# Designing a minibinder against a DUF3788 protein

The target is a DUF3788 domain-containing protein from Eubacteriales, and the sequence used may be a single domain of it.

Target sequence: MYERMLIKEVQPSMEDIFSTIGKEGEKHWKILDEFFRSSYDIEAEIRFPFGNSYGWGVRYRHRSKTLCYMFPENGAFTVFFQIGKQEVARVLEKLADFLPRTVEIWEKRYPCGEGGWLYYRVLKPEEINDIKELIKFKKKPVR

Its binding site spans strands, loops and parts of helices, and combines aromatic side chains with positively charged arginines and lysines. The binder is a 65-residue protein with three helices.

Starting binder: NIMTFYELALEVEQLIKDGLSKKEGYDYVEKSAKKIARENPDFDMDNTDEYHDFVNEWIDDWFAQ

In silico complex, binder last:
């Protein structure tokens, strides 16, 4: 369930990724991909960044700044990103506006300073709006 | 693995609170990430680079105000 793509020697194509995450996952992924590309100067690369704990993912960078990784899984994908000290106040101001699941993910983050590392598995389309907001806290859209 | 690099981020946070400069932080992360990559056969240079980027981003945020 939600198995990652763990064979380092076999780099997936985007078609392999979409097949793995399924039709609903593909729709969610493409909405986020379109948001990234329309909002930032995006470089997206298929990478094996953190060993067998995470497997293959797609790194979304704005110029030299990593916005997130998206890790395909059997039937879904997880968005992995960091919220730093400068962004925490914005997150806290918006907590009441986020979905309960977004608040739970924030509360269960891996804490680092006042912020931390968030792992957001996308299961429903309404969650995408909260992910977009969190990414905008990290980096203000350039368009 | 990711837990080891998370522990590095916590360690760097404490060193910066104790007076480590921004440049010293970058140097510490680079040295430590290379050591972690050498000691963990599941990692390669790409893993080091990406984790290096995450921890350096945190350093940048700390010194930005």
């Amino acid at each position: 369930m939600y198995e990652r793509m763990l064979i380092k020697e076999v780099q997936p194509s985007m078609e392999d990724i979409f097949s793995t995450i399924g039709k609903e996952g593909e729709k969610h992924w493409k909405i986020l991909d379109e948001f990234f590309r329309s909002s930032y100067d995006i470089e997206a690369e298929i990478r094996f960044p953190f060993g067998n704990s995470y497997g293959w993912g797609v790194r979304y960078r704005h110029r030299s700044k990593t916005l997130c990784y998206m890790f395909p899984e059997n039937g879904a994908f997880t968005v992995f990103f960091q919220i730093g000290k400068q962004e925490v106040a914005r997150v806290l101001e918006k907590l009441a506006d986020f979905l309960p699941r977004t608040v739970e993910i924030w509360e269960k983050r891996y804490p680092c300073g006042e912020g931390g590392w968030l792992y957001y598995r996308v299961l429903k389309p309404e969650e995408i709006n909260d992910i977009k907001e969190l990414i905008k806290f990290k980096k203000k859209p350039v368009r | 693995n990711i837990m080891t690099f998370y522990e590095l981020a916590l360690e760097v946070e404490q060193l910066i609170k104790d007076g480590l400069s921004k440049k010293e932080g970058y140097d510490y992360v680079e040295k430590s990430a290379k050591k972690i990559a050498r000691e963990n056969p599941d990692f390669d240079m790409d893993n080091t680079d990406e984790y290096h980027d995450f921890v350096n981003e945190w350093i940048d945020d700390w010194f930005a105000q």

Binder helix 1 lies against target Y110, C112 and W117. Helix 3 sets F54 among the target's aromatic rings and pairs E50, D53 and E57 with its positive charges. All structures and binding outcomes here are computed, and none has been checked by experiment. Substitutions always refer to the binder, and each variant is built on, and compared with, the best design so far.

## 1. D42N, N47F, E50Q and A64D

In helix 3, E50 forms salt bridges with target R47 and R59, while N47 grazes target F48 and P49. In the loops, D42 makes only marginal contact and A64 rests on target Q86. Put simply, these substitutions are predicted to make the binder stick less tightly.

No reliable bound arrangement emerges, and the starting design stays. Neutralizing E50 is a plausible cause, since glutamine cannot form salt bridges, but the four effects cannot be separated.

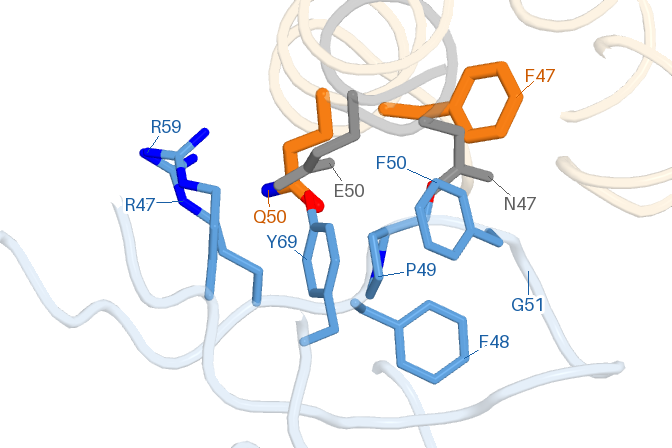
E50Q and N47F, with old side chains in gray, new ones in orange and target residues, including R47, F48 and R59, in blue. Dashes in these pictures mark polar contacts in a single prediction; the text follows the consensus of the predictions, so the two can differ.

## 2. I2D, D53E, F54Y and D61E

Near the binder's N-terminus, I2 touches target Y54. In helix 3, D53 pairs with target R61, F54 nestles against target F50, Y69 and F80, and D61 lies on target G84. Basically, this set pushes predicted binding downward.

The variant cannot be placed with confidence and is dropped. Adding a charge or a hydroxyl at aromatic contacts may be costly, though neither is tested alone.

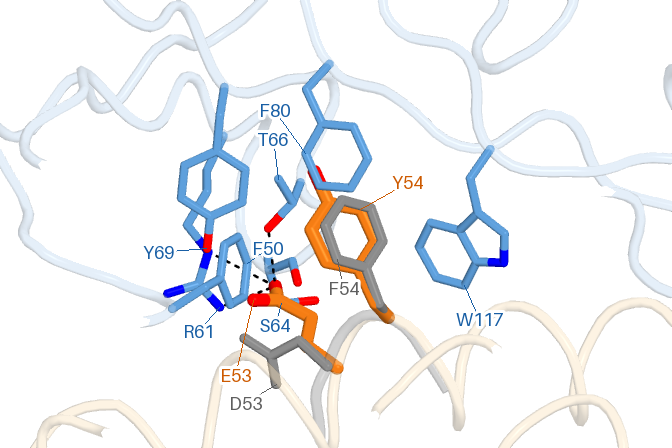
F54Y and D53E beside target F50, R61, Y69 and F80.

## 3. Y6N and E50D

Y6 in helix 1 lies against target Y110, P111 and W117, and E50 bridges target R47 and R59. Together, the substitutions improve predicted binding, and both are carried forward.

N6 hydrogen-bonds to target Y54 and Y119 while still touching Y110 and W117. D50 keeps both salt bridges and adds a hydrogen bond to target Y69. Binder A9, L10 and E13 also gain contacts, suggesting that a smaller residue at position 6 lets helix 1 settle closer. Either substitution could account for the gain.

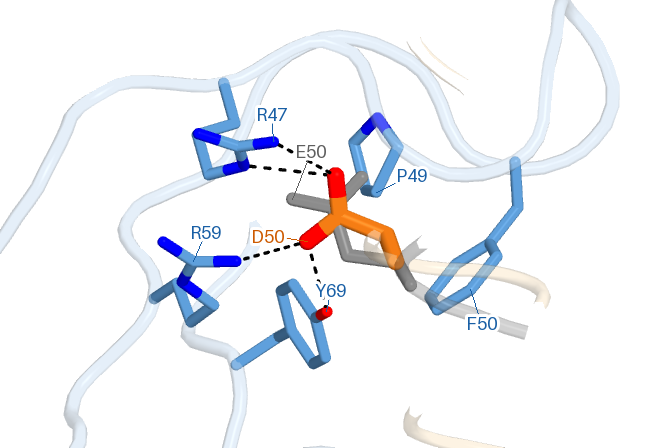
E50D among target R47, P49, F50, R59 and Y69.

## 4. F5I, N47Q, D50L and W58Q

F5 in helix 1 contacts target F50, Y54 and W117. In helix 3, N47 hydrogen-bonds to target R47, D50 holds the arginine pair, and W58 covers target C112 and G113. This variant is predicted to bind far less strongly than the best design so far.

It yields no trustworthy complex and is discarded. Leucine cannot balance the arginines' charge, and two aromatic rings disappear as well, so several losses may add up.

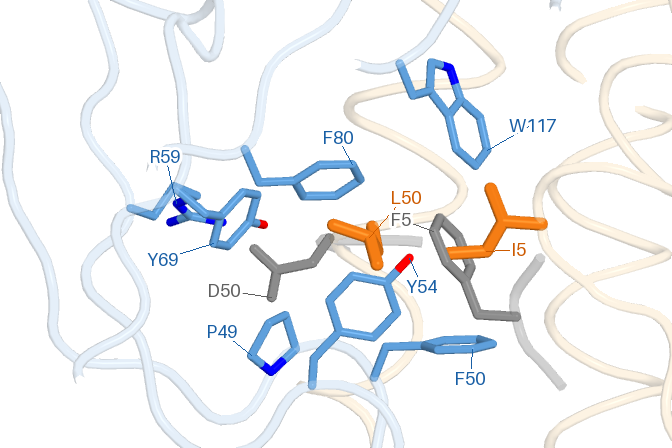
D50L and F5I with target F50, Y54, R59, Y69 and W117.

## 5. F5Y and E13L

Both positions lie in helix 1. F5 touches target F50, Y54 and W117, while E13 touches target C112 and hydrogen-bonds to the backbone of G113. Put simply, the modelled binder sticks about as before, and the pair is not kept.

Y5 retains only the contact with target F50, and L13 just brushes target C112. New contacts elsewhere, including a salt bridge from binder D49 to target R61, may offset these losses.

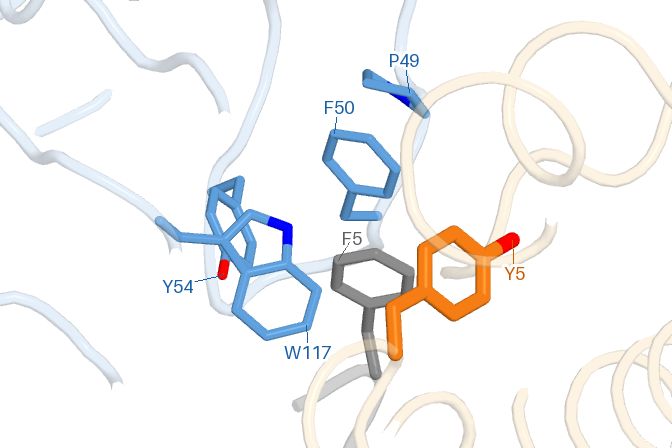
F5Y near target P49, F50, Y54 and W117.

## 6. N47G and Q65R

N47 in helix 3 hydrogen-bonds to target R47, and the binder's terminal Q65 hardly reaches target Q86. Basically, these substitutions leave predicted binding about where it is, and neither is retained.

G47 loses the hydrogen bond, but neighbouring D46 picks up a salt bridge to target R47, which may compensate. Binder R65 remains at the margin of the interface.

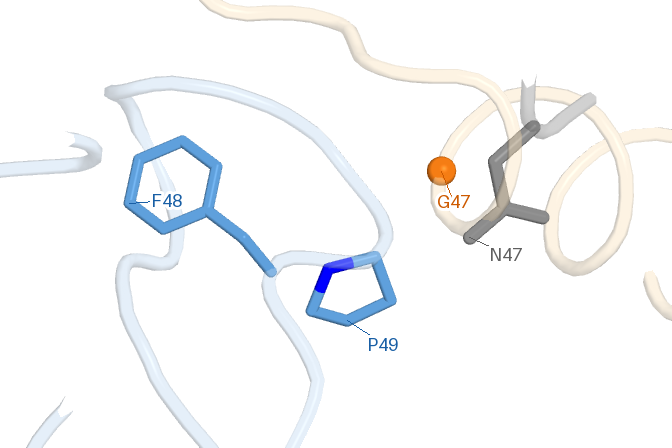
N47G near target F48 and P49, with the old binder overlaid on the new pose.

## 7. F43H, D53N, A64M and Q65F

Binder loop residue F43 rests against target F50, and D53 in helix 3 pairs with target R61. At the binder's tail, A64 makes a backbone hydrogen bond to target K85, and Q65 skims target Q86. The combination greatly weakens predicted binding and is dropped.

No dependable placement is found. Losing the D53 charge or making position 43 more polar could be responsible, as could the bulkier tail.

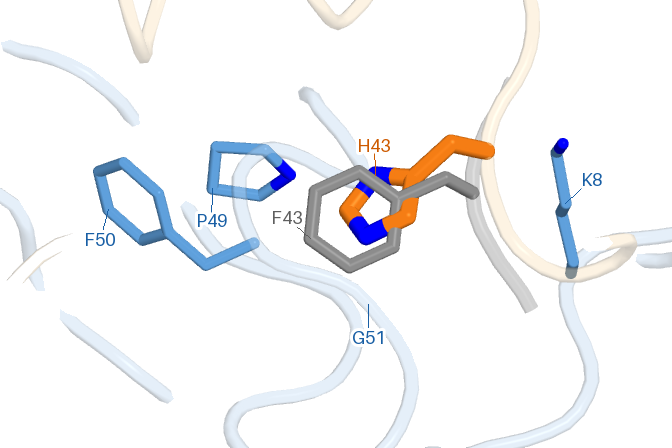
F43H beside target K8, P49, F50 and G51.

## 8. F5D

This substitution puts an aspartate where F5 of helix 1 meets target F50, Y54 and W117. Assessed for binding to the target, the variant is predicted to fall far below the best design so far.

It has no convincing bound structure, so F5 stays. Here the effect belongs to one substitution. A likely reason is that a carboxylate pressed against aromatic rings gives up water without finding a compensating charge.

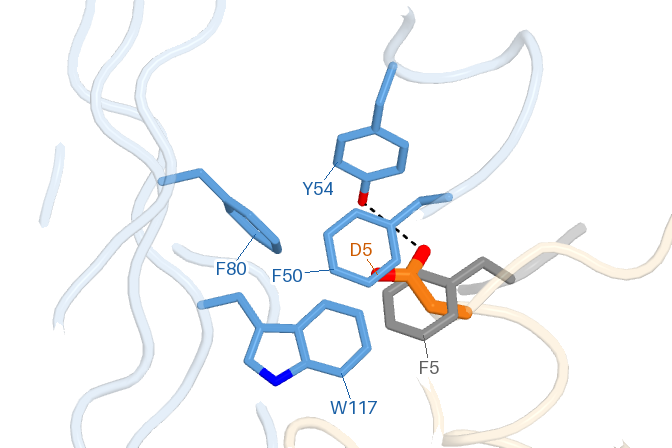
F5D with target F50, Y54, F80 and W117.

## 9. D42K

Binder loop residue D42 touches and hydrogen-bonds to target N52, and lysine reverses its charge. Put simply, the binder is expected to stick much as before, so D42 remains.

K42 makes no lasting target contact, while binder M45 gains contacts with target P49 and F50. The lost hydrogen bond appears either minor or easily replaced.

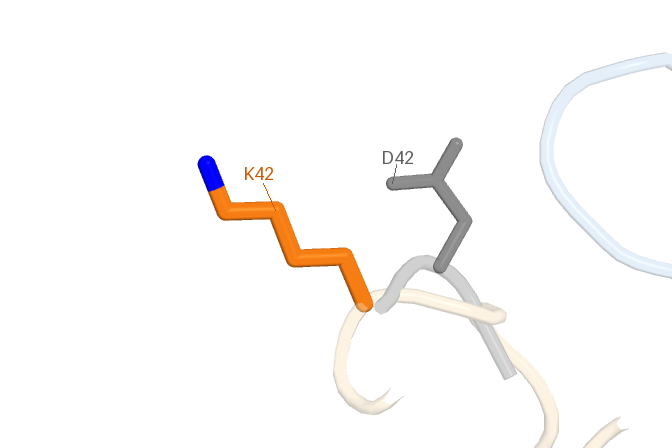
D42K, with the old binder overlaid on the new pose and no target residue close enough to draw.

## 10. N6W, D42Y, D50W and W58H

N6 hydrogen-bonds to target Y54 and Y119, and D42 to target N52. D50 engages target R47, R59 and Y69, and W58 lies over target C112 and G113. Basically, these substitutions push predicted binding sharply downward.

The complex cannot be modelled confidently, and the set is discarded. Tryptophans at positions 6 and 50 probably crowd sites suited to smaller polar groups, although the other changes may contribute.

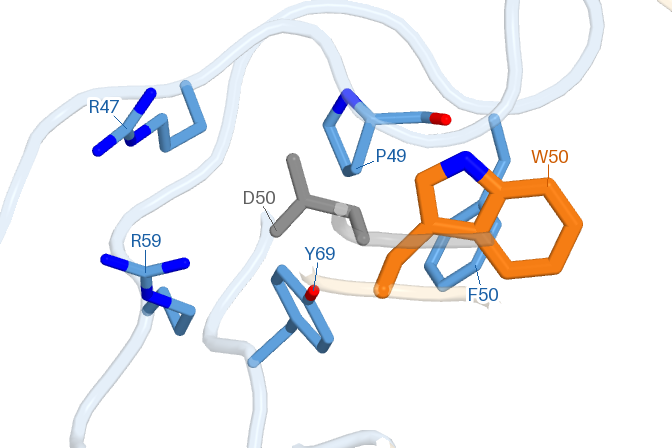
D50W among target R47, P49, F50, R59 and Y69.

## 11. F5P, N6E, N47M and F54A

In helix 1, F5 contacts target F50, Y54 and W117, and N6 bonds to target Y54 and Y119. In helix 3, N47 bonds to target R47, and F54 sits against target F50, Y69, F80, Q82 and W117. The combination greatly improves predicted binding, and all four substitutions are carried forward.

E6 keeps both tyrosine hydrogen bonds and also reaches target F80. P5 still touches target F50, M47 lies on target F48, and A54 retains target F50, W117 and its backbone bond to Q82. Binder D53 gains a salt bridge to target R59, and binder Y51 meets target F50.

Removing two bulky rings may make room for the longer glutamate, a good acceptor for tyrosine hydroxyls, but no single substitution can be credited. Position 5 evidently can do without an aromatic ring in this setting, which points to charge as the trouble with F5D.

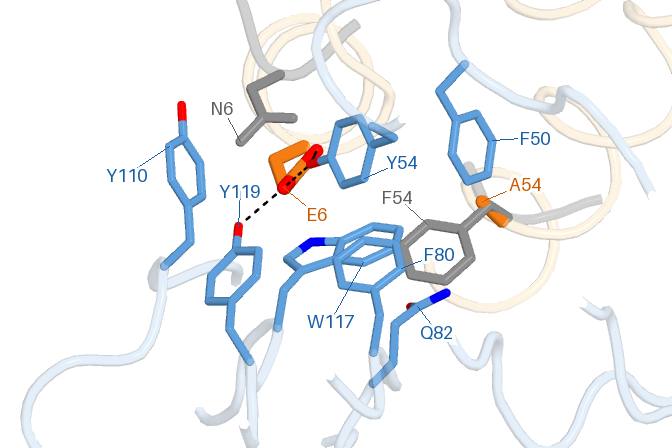
N6E and F54A with target F50, Y54, F80, Q82, W117 and Y119.

## 12. E13A and A54D

E13 in helix 1 bonds to the backbone of target G113, and A54 in helix 3 faces target F50 and W117. This variant is predicted to bind less strongly than the best design so far and is not kept.

The binder adopts a different pose, in which neither new residue holds a steady contact. Since replacing E13 is tolerated in variant 5, the likelier cause is the charge that D54 brings to an aromatic surface.

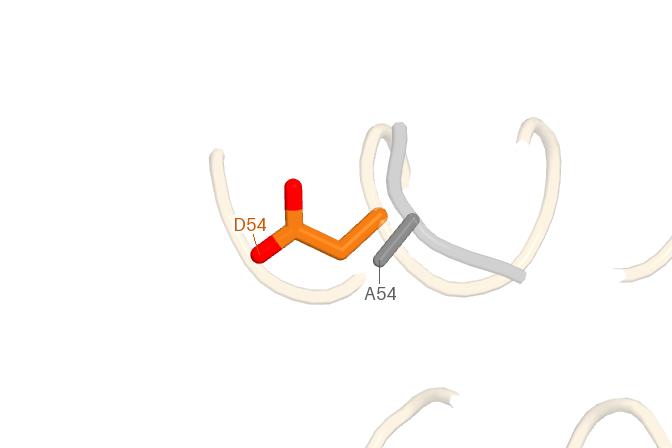
A54D, with the old binder overlaid on the variant and no target residue close enough to draw.

## 13. D27E

D27 sits in helix 2 and has no persistent contact with the target. Put simply, D27E is predicted to leave the binder sticking about as tightly, and it is not adopted.

E27 also stays clear of the target. Lengthening a side chain outside the interface while preserving its charge presumably changes little.

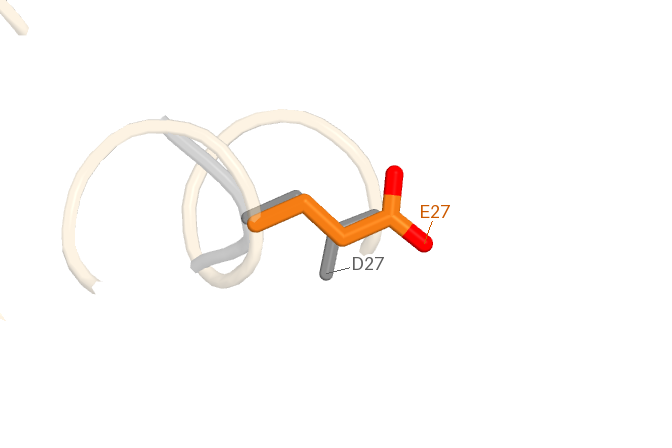
D27E, with no target residue near enough to be shown.

## 14. E13I and D50A

E13 bonds to the backbone of target G113, while D50 pairs with target R47 and R59 and bonds to Y69. Basically, the two substitutions send predicted binding steeply downward, and both are dropped.

No credible bound arrangement remains. Leucine at position 13 is tolerated in variant 5, so suspicion falls mainly on the missing D50 carboxylate, though isoleucine may carry its own cost.

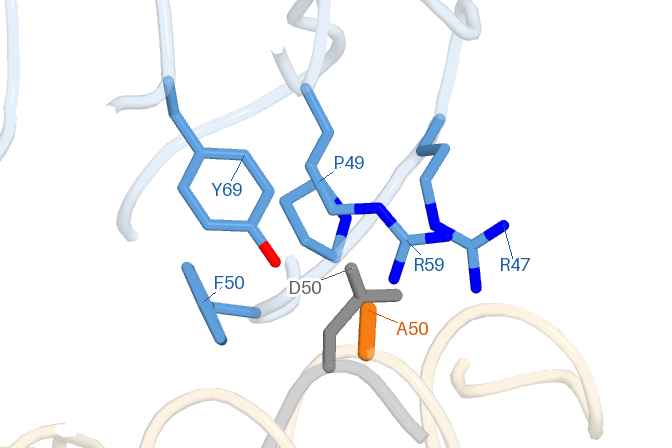
D50A overlaid on the earlier design's pose, with target R47, F50, R59 and Y69.

## 15. D46P

D46, at the start of helix 3, only brushes target R47. D46P improves predicted binding and is carried forward.

The backbone of P46 hydrogen-bonds to target R47. Binder P5 gains contact with target W117, and binder W58 with target Q82 and I83, although polar links to target K65 and Q86 are lost. Proline often suits the first turn of a helix, and its rigidity may help seat helix 3.

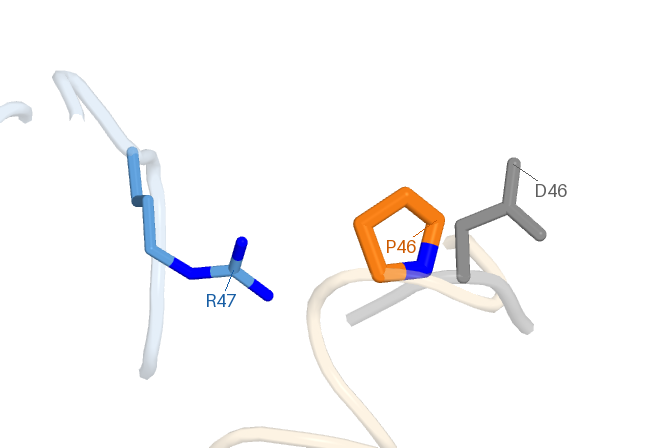
D46P beside target R47.

## 16. P5L, E6Q, L10N and D50Q

In helix 1, P5 touches target F50 and W117, E6 bonds to target Y54 and Y119, and L10 rests on target Y110 and C112. D50 holds the target's arginine pair. In the prediction, this variant binds far less strongly than the best design so far.

It cannot be positioned reliably and is discarded. Losing the acid at position 50 again accompanies a decline, though the three helix 1 changes may share the blame.

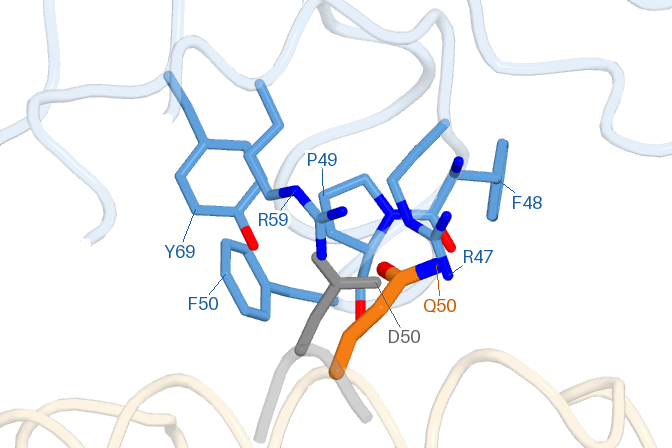
D50Q with target R47, F48, F50, R59 and Y69.

## What this target wants from a binder

The best design overall is variant 15, which carries F5P, Y6E, D46P, N47M, E50D and F54A relative to the start. Its interface is modelled with confidence, and its predicted binding is far better than that of the starting binder.

Final binder: NIMTPEELALEVEQLIKDGLSKKEGYDYVEKSAKKIARENPDFDMPMTDDYHDAVNEWIDDWFAQ

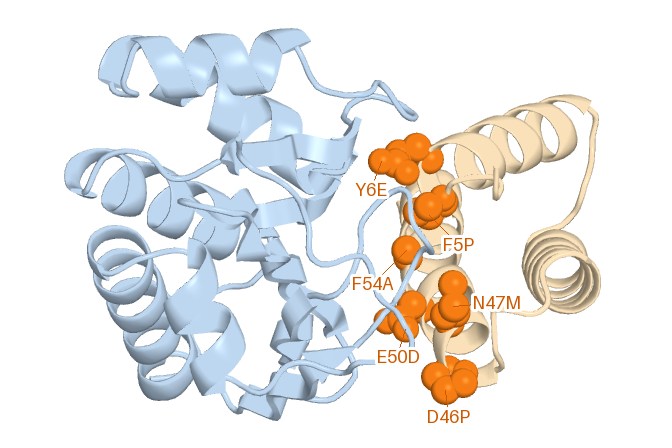
The final complex, with the target in pale blue, the binder in pale orange and side chains that differ from the start as orange spheres.

The predictions favor an acidic face on helix 3, with D50 meeting target R47, R59 and Y69, D53 pairing with target R59 and R61, and E57 with target K138. Every variant lacking an acid at position 50 fares worse, although each also carries other substitutions.

Against target F50 and W117, they favor compact nonpolar residues, proline at binder position 5 and alanine at 54. These come as a set with glutamate at 6, which bonds to target Y54 and Y119, and methionine at 47, which covers target F48, P49 and F50. Proline at binder position 46 is the one gain traced to a single substitution. Binder L10 and W58 supply nonpolar contacts around target C112, though neither is tested alone.

The predictions argue against aspartate at position 5 and probably at 54, against removing the helix 3 acids at 50 and 53, and, less certainly, against tryptophan at 6. Binder positions 27 and 42 tolerate the single substitutions tried. Overall, the favored binder places its acids where arginines, lysines or tyrosine hydroxyls can meet them, and covers the remaining aromatic surface with uncharged side chains.